# Nanobody variants against a bacterial microcompartment domain-containing protein

The starting design is a nanobody (VHH) modelled against a bacterial microcompartment domain-containing protein.

Target sequence: MNRTTPGVSLRLVKRPSKGFWAILENRRVTSTHFEEYKNPPDAVGLIQGTVAAILAASDIAEKAAAVQVAEIRGVCPTHMTLIAVYGDTSAVEAALQAVQNQLCDTVFSDLA

Starting design: EVQLVESGGGLVQPGGSLTLSCAASGFTDNYFADAWYRQAPGKKRELVAAITLDGFIFYMDSVKGRFTISRDNAKNSVYLQMNSLRAEDTAVYYCARKLKSDPNDLSWGQGTLVTVSS

The two are predicted to dock like this:
Amino acid sequence: MNRTTPGVSLRLVKRPSKGFWAILENRRVTSTHFEEYKNPPDAVGLIQGTVAAILAASDIAEKAAAVQVAEIRGVCPTHMTLIAVYGDTSAVEAALQAVQNQLCDTVFSDLA
Amino acid sequence: EVQLVESGGGLVQPGGSLTLSCAASGFTDNYFADAWYRQAPGKKRELVAAITLDGFIFYMDSVKGRFTISRDNAKNSVYLQMNSLRAEDTAVYYCARKLKSDPNDLSWGQGTLVTVSS
């Protein structure tokens, strides 16, 4: 097992409050890839970590469930990056569990 | 394009078992994950279980230990073994596939009704 995967911080926010939503959406990095929600999604998963870990986590999350992923702008003196995972509660849970599992079982190269 | 066809739904008593099947045809190799969703009357469709191409498996908390998702690549099929069924499991169950060509959406089957009578 490779030790190269840095830890990430995972948070699940169910039924986000209006204030949470306003803060999050003001900081979301816009993308033509991201389809705007008419109503707030049921849940938001927050994943914080180093750039390499966050890029890997975004790919894992998008592949695991019907969610949308976006980078959240922030100033971080320790170079930590934040992404948000949007979707139904169970879908966000699945995406976060996939990220957590991959960090525990992934080696840098394919185990075959 | 992929076509997904569910089967195996029906009426069952509490504590009973059913096996749901989902047969895939068309572009069966170009995907990331398969999933079972369910929708009860008046409720939102919810993810029940998922299996990624890499073999990672997810279950919603209320079905852990009772439901088992599996995949047979030779038959291009995904299964949901449902044991110890409860009235709250009554729903239309849908097979879904997350395609590489459409990462923001799922391809859906038509659904199969599972009724657990009390």
């Amino acid at each position: 097992m490779n030790r190269t995967t840095p830890g990430v911080s995972l948070r699940l926010v169910k039924r986000p409050s209006k204030g949470f939503w306003a803060i999050l959406e003001n900081r979301r990095v816009t993308s033509t890839h991201f389809e705007e929600y008419k109503n707030p999604p049921d849940a938001v998963g927050l994943i914080q970590g180093t750039v390499a870990a966050i890029l890997a986590a975004s790919d894992i999350a998008e592949k695991a469930a019907a969610v949308q992923v976006a980078e959240i702008r922030g100033v971080c003196p320790t170079h930590m990056t934040l992404i948000a995972v949007y979707g139904d509660t169970s879908a966000v849970e699945a995406a976060l569990q996939a990220v957590q599992n991959q960090l525990c079982d992934t080696v840098f190269s394919d185990l075959a | 394009e992929v076509q997904l066809v569910e089967s195996g739904g029906g009426l069952v008593q509490p504590g009973g078992s059913l096996t749901l099947s989902c047969a895939a045809s068309g572009f069966t190799d170009n995907y990331f994950a398969d999933a079972w969703y369910r929708q009860a009357p008046g409720k939102k469709r919810e993810l029940v279980a998922a299996i990624t191409l890499d073999g990672f498996i997810f279950y919603m908390d209320s079905v852990k230990g009772r439901f088992t998702i599996s995949r047979d690549n030779a038959k291009n099929s995904v299964y949901l073994q449902m044991n110890s069924l409860r009235a709250e499991d009554t729903a239309v169950y849908y097979c879904a596939r997350k395609l590489k060509s459409d990462p923001n959406d799922l391809s859906w089957g038509q659904g199969t009704l599972v009724t657990v009578s009390s």

Residues are numbered sequentially along each chain, not by an antibody scheme. In the binder's CDR2, F56 and F58 lie along a target helix, between E93 and N101. Binder F32 (CDR1), T52 (CDR2), K98 and L106 (both CDR3) cover target K63 to A66, where another helix runs into a loop. Binder N104 hydrogen-bonds to the backbone of target H33. From the framework, K44 forms a salt bridge with target D42, and L47 rests on target S90.

All structures and outcomes here come from comparing computed models, not from measurement. Each trial makes substitutions in the incumbent, the best binder design so far, and is judged against it.

## Trial 1: L106S

Binder L106 rests against target A66. What happens when a small, polar serine takes its place?

Result: Predicted binding is greatly reduced, and the variant has no reliable placement on the target. Serine probably provides too little nonpolar surface to cover the alanine.

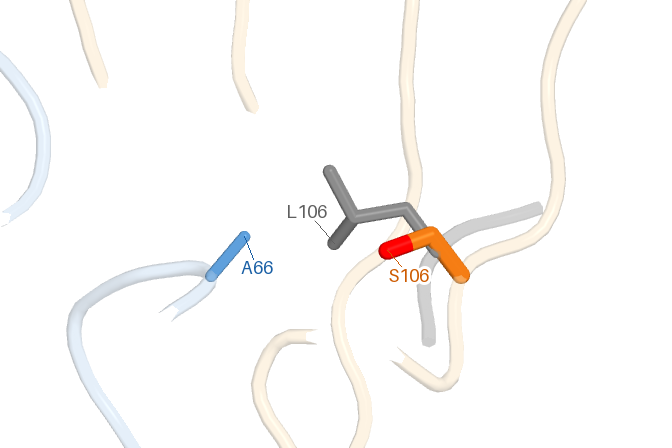
L106S near target A66, overlaid on the incumbent's pose, with the old side chain gray, the new one orange and the target blue. Only one of the repeated predictions is pictured each time, with dashes for its possible hydrogen bonds; only those that persist from model to model count as bonds in the text.

## Trial 2: F58M and K98T

Binder F58 lies on target E93, A94 and Q97, while K98 meets target K63 and A65. How do methionine and threonine fare in these places?

Result: The calculation strongly disfavors the pair and leaves the pose uncertain. Losing the flat ring, the long lysine or both could be responsible.

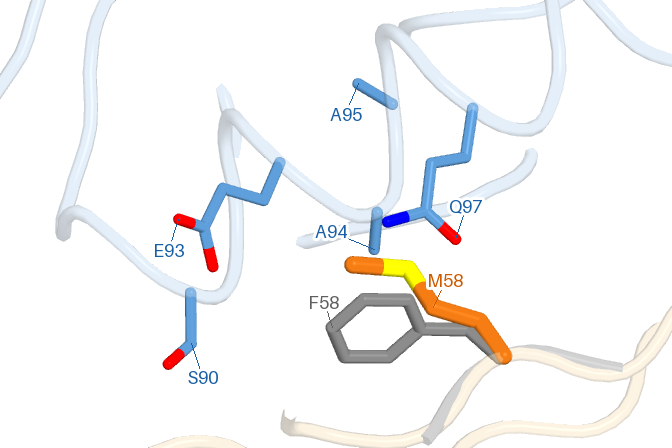
F58M overlaid on the incumbent's pose, beside target E93, A94 and Q97.

## Trial 3: K98I and P103Q

In CDR3, K98 touches target K63 and A65, whereas P103 has no consistent partner. What follows from isoleucine at 98 and glutamine at 103?

Result: The modelled interface deteriorates sharply, with no dependable contacts to inspect. Isoleucine removes a charge and glutamine may loosen the loop, but their effects cannot be separated.

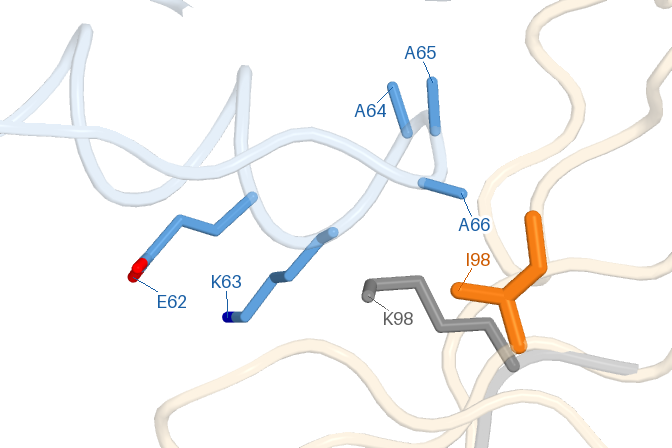
K98I overlaid on the incumbent's pose, near target E62 to A66.

## Trial 4: K98Y

What if the only substitution is an aromatic tyrosine for binder K98, beside target K63 and A65?

Result: This is predicted to be very harmful, and no clear binding arrangement emerges. A rigid ring may fit poorly where a flexible lysine follows the helix end.

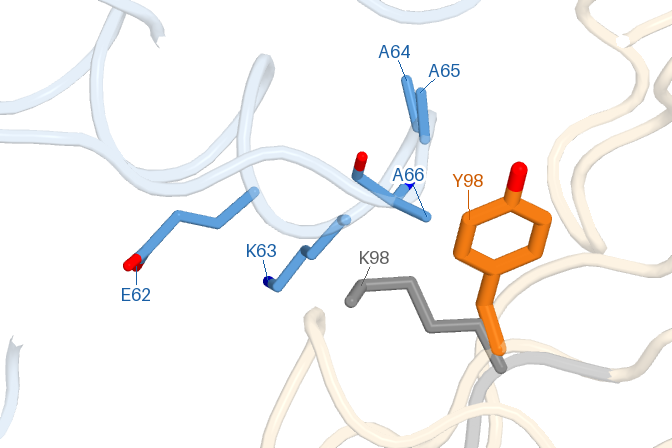
K98Y and target E62 to A66, shown in the incumbent's pose.

## Trial 5: F56Y and F58Y

Binder F56 covers target Q97, A98 and N101, and F58 covers target E93, A94 and Q97. What does adding a hydroxyl to each ring do?

Result: The variant is predicted to bind far more weakly, in no settled orientation. One or both hydroxyls may crowd the helix or be buried without a partner.

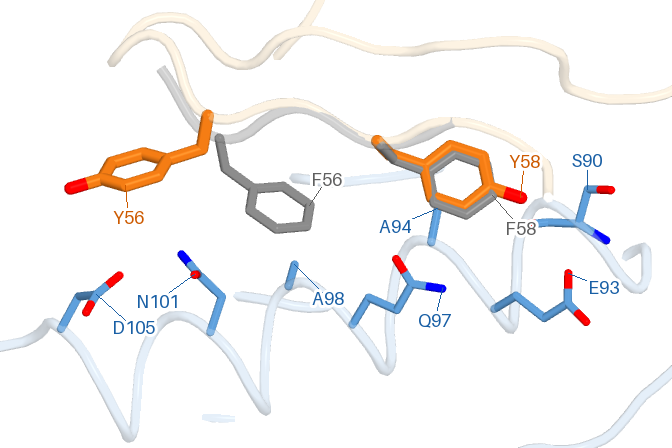
F56Y and F58Y overlaid on the incumbent's pose, along target A94, Q97, A98 and N101.

## Trial 6: K98L

Leucine offers hydrocarbon surface without a charge. How does it compare with binder K98 against target K63 and A65?

Result: Predicted binding is again much reduced, and the pose is unresolved. Nonpolar contact alone seems insufficient, suggesting that lysine's reach or amino group matters. The starting design remains the incumbent.

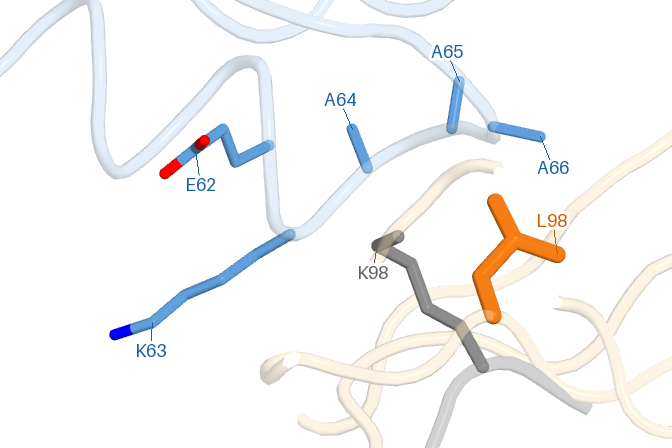
K98L beside target E62 to A66, superimposed on the incumbent's pose.

## Trial 7: K100S

Binder K100, also in CDR3, makes no lasting contact with the target. What is the effect of serine here?

Result: The modelled interface improves, and K100S is carried forward. Serine has no steady partner either, but binder K98 gains a hydrogen bond to the backbone of target A65, and binder S101 settles against target E62. Binder L106 loses its contact with target A66. The benefit appears indirect, perhaps through a shift in the loop.

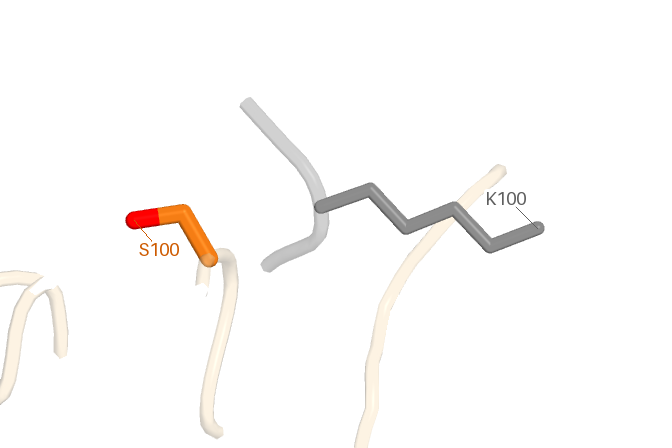
K100S, with no target residue close enough to be drawn.

## Trial 8: D29S and P103W

In the incumbent, CDR1 residue D29 has no regular target contact, while P103 now lies against target A66, V67 and Q68. What do serine at 29 and tryptophan at 103 change?

Result: The pair is favored by the calculation and joins the incumbent. W103 touches the same residues and also reaches target E35, forming a hydrogen bond. The backbone of binder L47 gains a hydrogen bond to target S90, while binder K98 loses its bond to target A65. Tryptophan's broad ring and NH donor plausibly help, though D29S may contribute too.

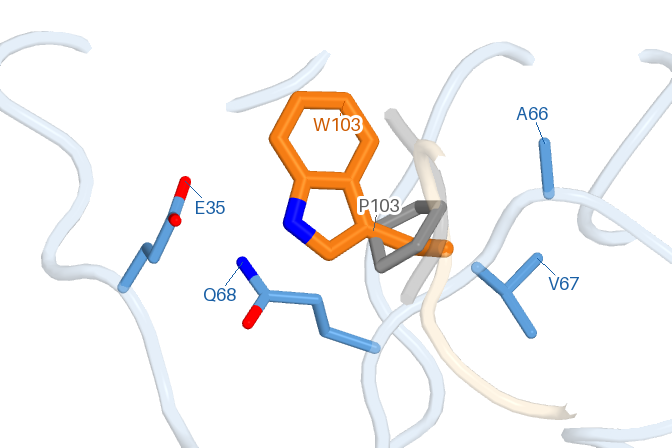
P103W with target E35, A66, V67 and Q68.

## Trial 9: S101W

Binder S101 sits against target E62. How does a tryptophan fare at this CDR3 position?

Result: Predicted binding is reduced, so serine stays. Despite its size, W101 only grazes E62, suggesting that the ring cannot settle where a small side chain does.

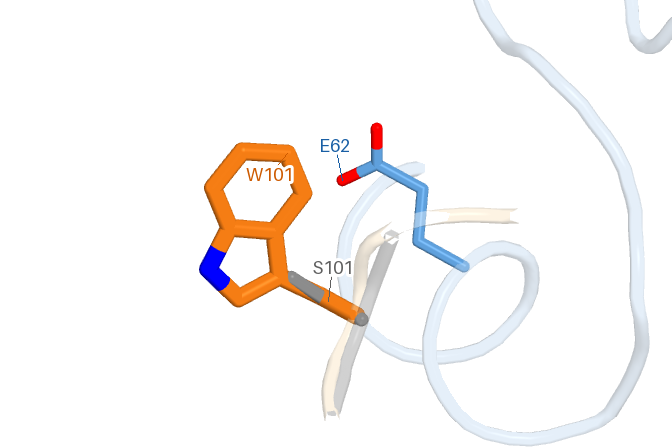
S101W beside target E62.

## Trial 10: F58Y and K98M

Binder F58 now contacts target S90, E93, A94 and Q97. Binder K98 touches target K63 and A65 and hydrogen-bonds to the backbone of E62. What happens with the similarly shaped tyrosine and methionine?

Result: Together they are predicted to be highly harmful, leaving no trustworthy pose. Methionine cannot donate lysine's hydrogen bond, and the added hydroxyl may suit the helix poorly. Either could explain the loss.

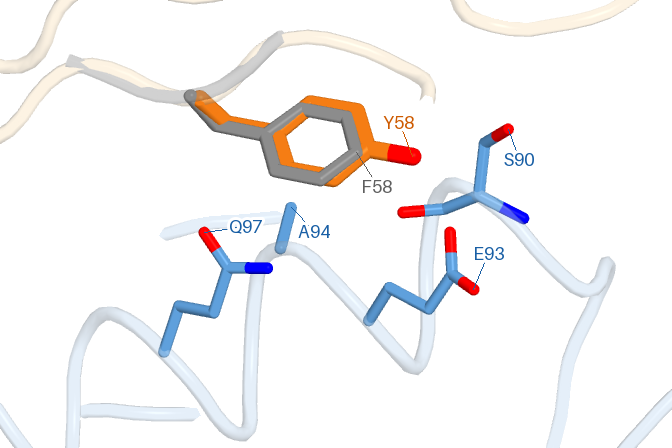
F58Y overlaid on the incumbent's pose, with target S90, E93, A94 and Q97.

## Trial 11: T52Y and S101T

Binder T52 touches target A64, and binder S101 touches target E62. What comes of enlarging them to tyrosine and threonine?

Result: The variant is predicted to bind more tightly and becomes the incumbent. Y52 keeps the A64 contact and adds a hydrogen bond to its backbone, while T101 meets both target E62 and K63. Binder D54 loses a hydrogen bond to target Q102. Fuller coverage of the helix end probably outweighs that loss, though neither substitution can be credited alone.

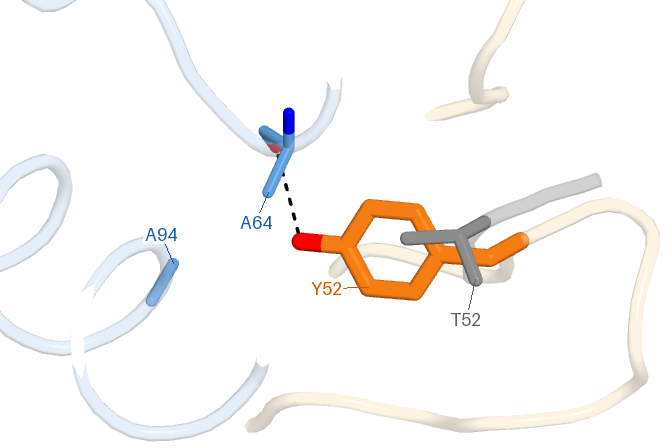
T52Y with target A64 and A94.

## Trial 12: F56A and K98D

Binder F56 rests on target Q97 and N101. Binder K98 spans target K63 to A65 and bonds to the E62 backbone. How do alanine and aspartate compare?

Result: The modelled interface deteriorates severely, and the binder's position becomes uncertain. Alanine gives up the ring's surface, and a short, negative aspartate is unlikely to suit a backbone carbonyl. Both may contribute.

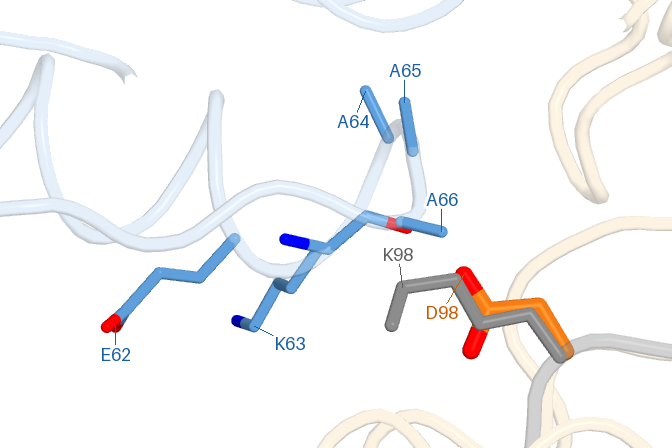
K98D near target E62 to A66, placed in the incumbent's pose.

## Trial 13: D54G and K98W

CDR2 residue D54 only brushes target N101 and Q102, while binder K98 engages target E62 to A65. What if they become glycine and tryptophan?

Result: The combination is strongly disfavored by the calculation, which finds no convincing pose. Tyrosine and leucine at 98 each do similar damage alone, making K98W the likelier cause, although glycine could also loosen CDR2.

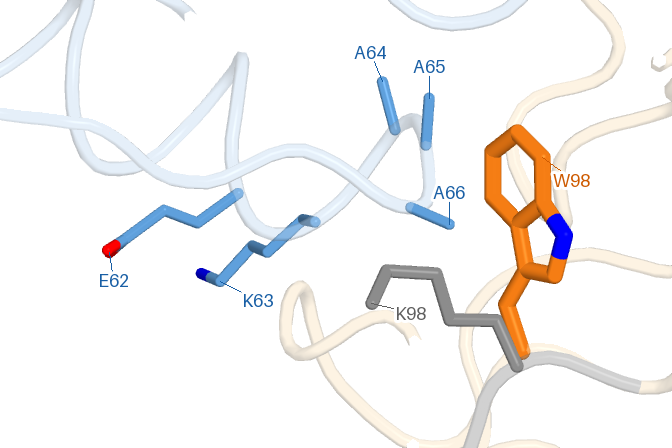
K98W overlaid on the incumbent's pose, beside target E62 to A66.

## Trial 14: F58D

The ring of binder F58 lies across target S90, E93, A94 and Q97. What does aspartate do here on its own?

Result: Predicted binding is greatly reduced, and new contacts cannot be assigned. Aspartate probably leaves A94 uncovered while bringing a negative charge close to E93.

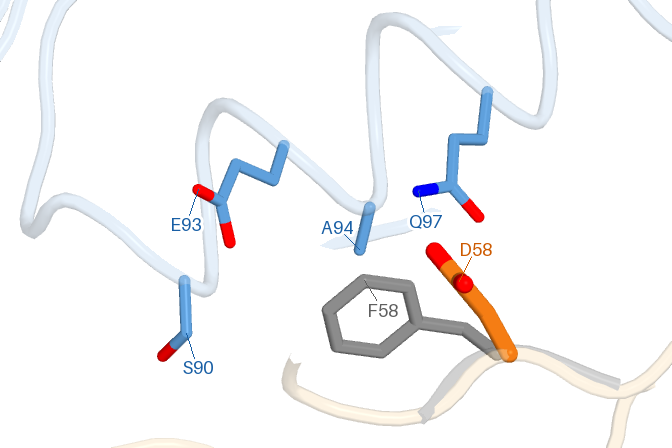
F58D with target S90, E93, A94 and Q97, shown in the incumbent's pose.

## Trial 15: T101E and W103V

Binder T101 contacts target E62 and K63. Binder W103 hydrogen-bonds to target E35 and lies on V67 and Q68. How do glutamate and valine fare?

Result: This variant is predicted to bind much more weakly, without a well-defined pose. Glutamate may repel E62, and valine lacks tryptophan's reach and donor, but the share of each is unknown.

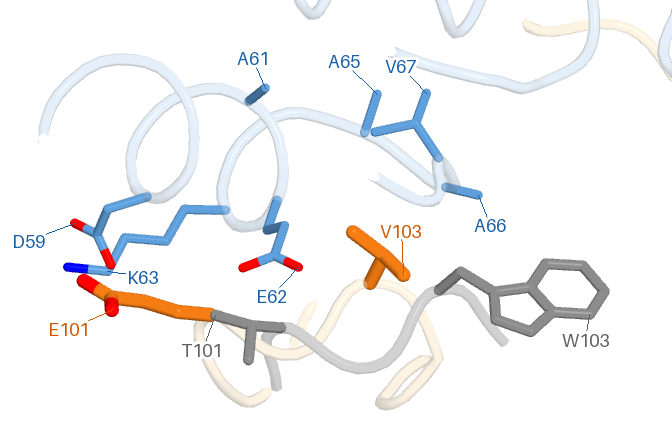
T101E and W103V overlaid on the incumbent's pose, near target E62, K63, A66 and V67.

## Trial 16: F32L and W103P

Binder F32 leans on target K63, and W103 engages target E35, V67 and Q68. What follows from leucine at 32 and a return to proline at 103?

Result: The pair is predicted to be very harmful, and no reliable complex emerges. Proline cannot hydrogen-bond to E35 as tryptophan does, yet earlier incumbents accommodate it, so losing the F32 ring may matter as well.

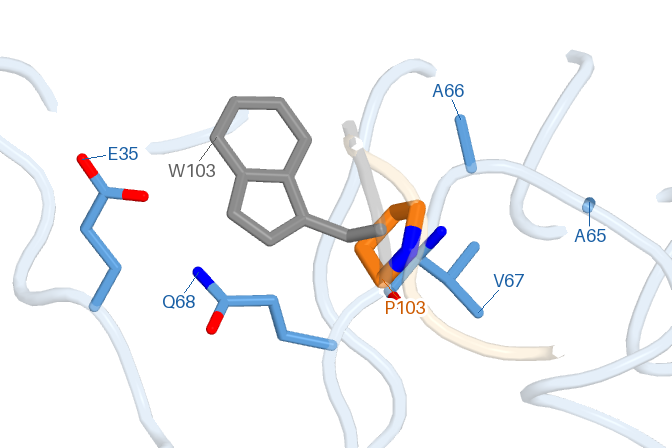
W103P superimposed on the incumbent's pose, with target E35, V67 and Q68.

## Trial 17: F32L and F56Y

Binder F32 meets target K63, and F56 meets target Q97 and N101. What happens when they become leucine and tyrosine?

Result: The calculation heavily disfavors the variant and cannot place it with confidence. Each substitution also appears in another strongly disfavored pair. This hints that phenylalanine suits both sites, but neither is tested alone.

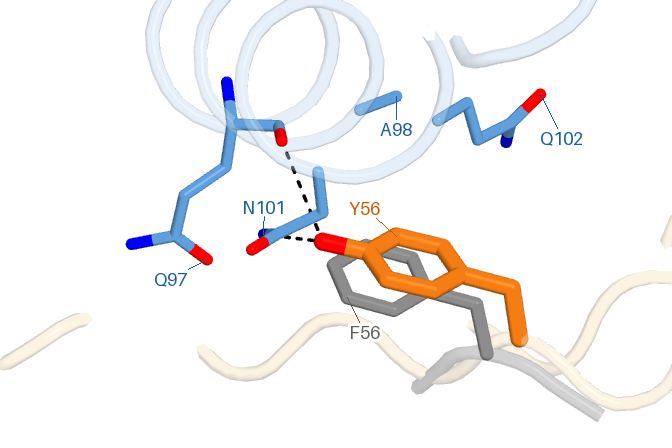
F56Y with target Q97, A98, N101 and Q102.

## The best design and what the target wants

The best design carries D29S, T52Y, K100S, S101T and P103W. Its predicted binding is greatly improved over the start, and its interface is modelled with confidence.

Final design: EVQLVESGGGLVQPGGSLTLSCAASGFTSNYFADAWYRQAPGKKRELVAAIYLDGFIFYMDSVKGRFTISRDNAKNSVYLQMNSLRAEDTAVYYCARKLSTDWNDLSWGQGTLVTVSS

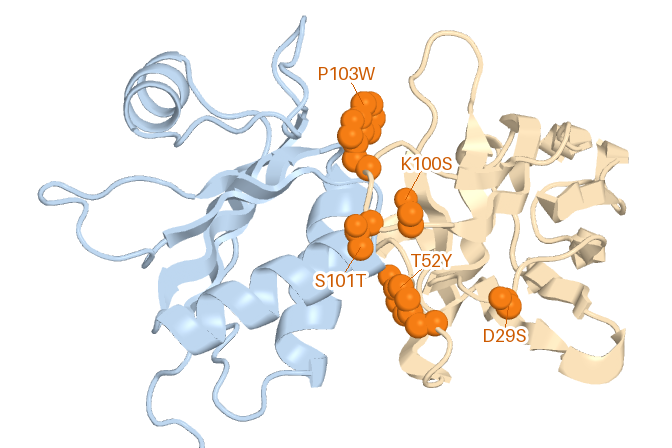
The whole final complex, with the target pale blue, the binder pale orange and side chains that differ from the start as orange spheres.

The predictions favor a binder that covers two neighbouring patches. At the helix end formed by target E62 to A65, they favor lysine at binder position 98, probably for its reach and backbone hydrogen bond. Every variant replacing it fares far worse. Around it, the preferred design has F32 on target K63, Y52 bonding to the backbone of target A64, and a small, neutral residue at 101. Binder W103 extends this patch to target E35, V67 and Q68, and serine is preferred to lysine at 100 despite making no steady contact.

Along target S90 to N101, the predictions favor phenylalanine at binder positions 56 and 58, with framework L47 on target S90 and K44 paired with target D42 elsewhere. Binder D61 lies near the like-charged target E93, a possible repulsion that no trial tests.

Single substitutions argue against replacing K98, placing aspartate at 58 or tryptophan at 101, and, in the starting design, shrinking L106 to serine. The predicted preferences at 32, 52, 56 and 103 rest on paired substitutions and are less certain.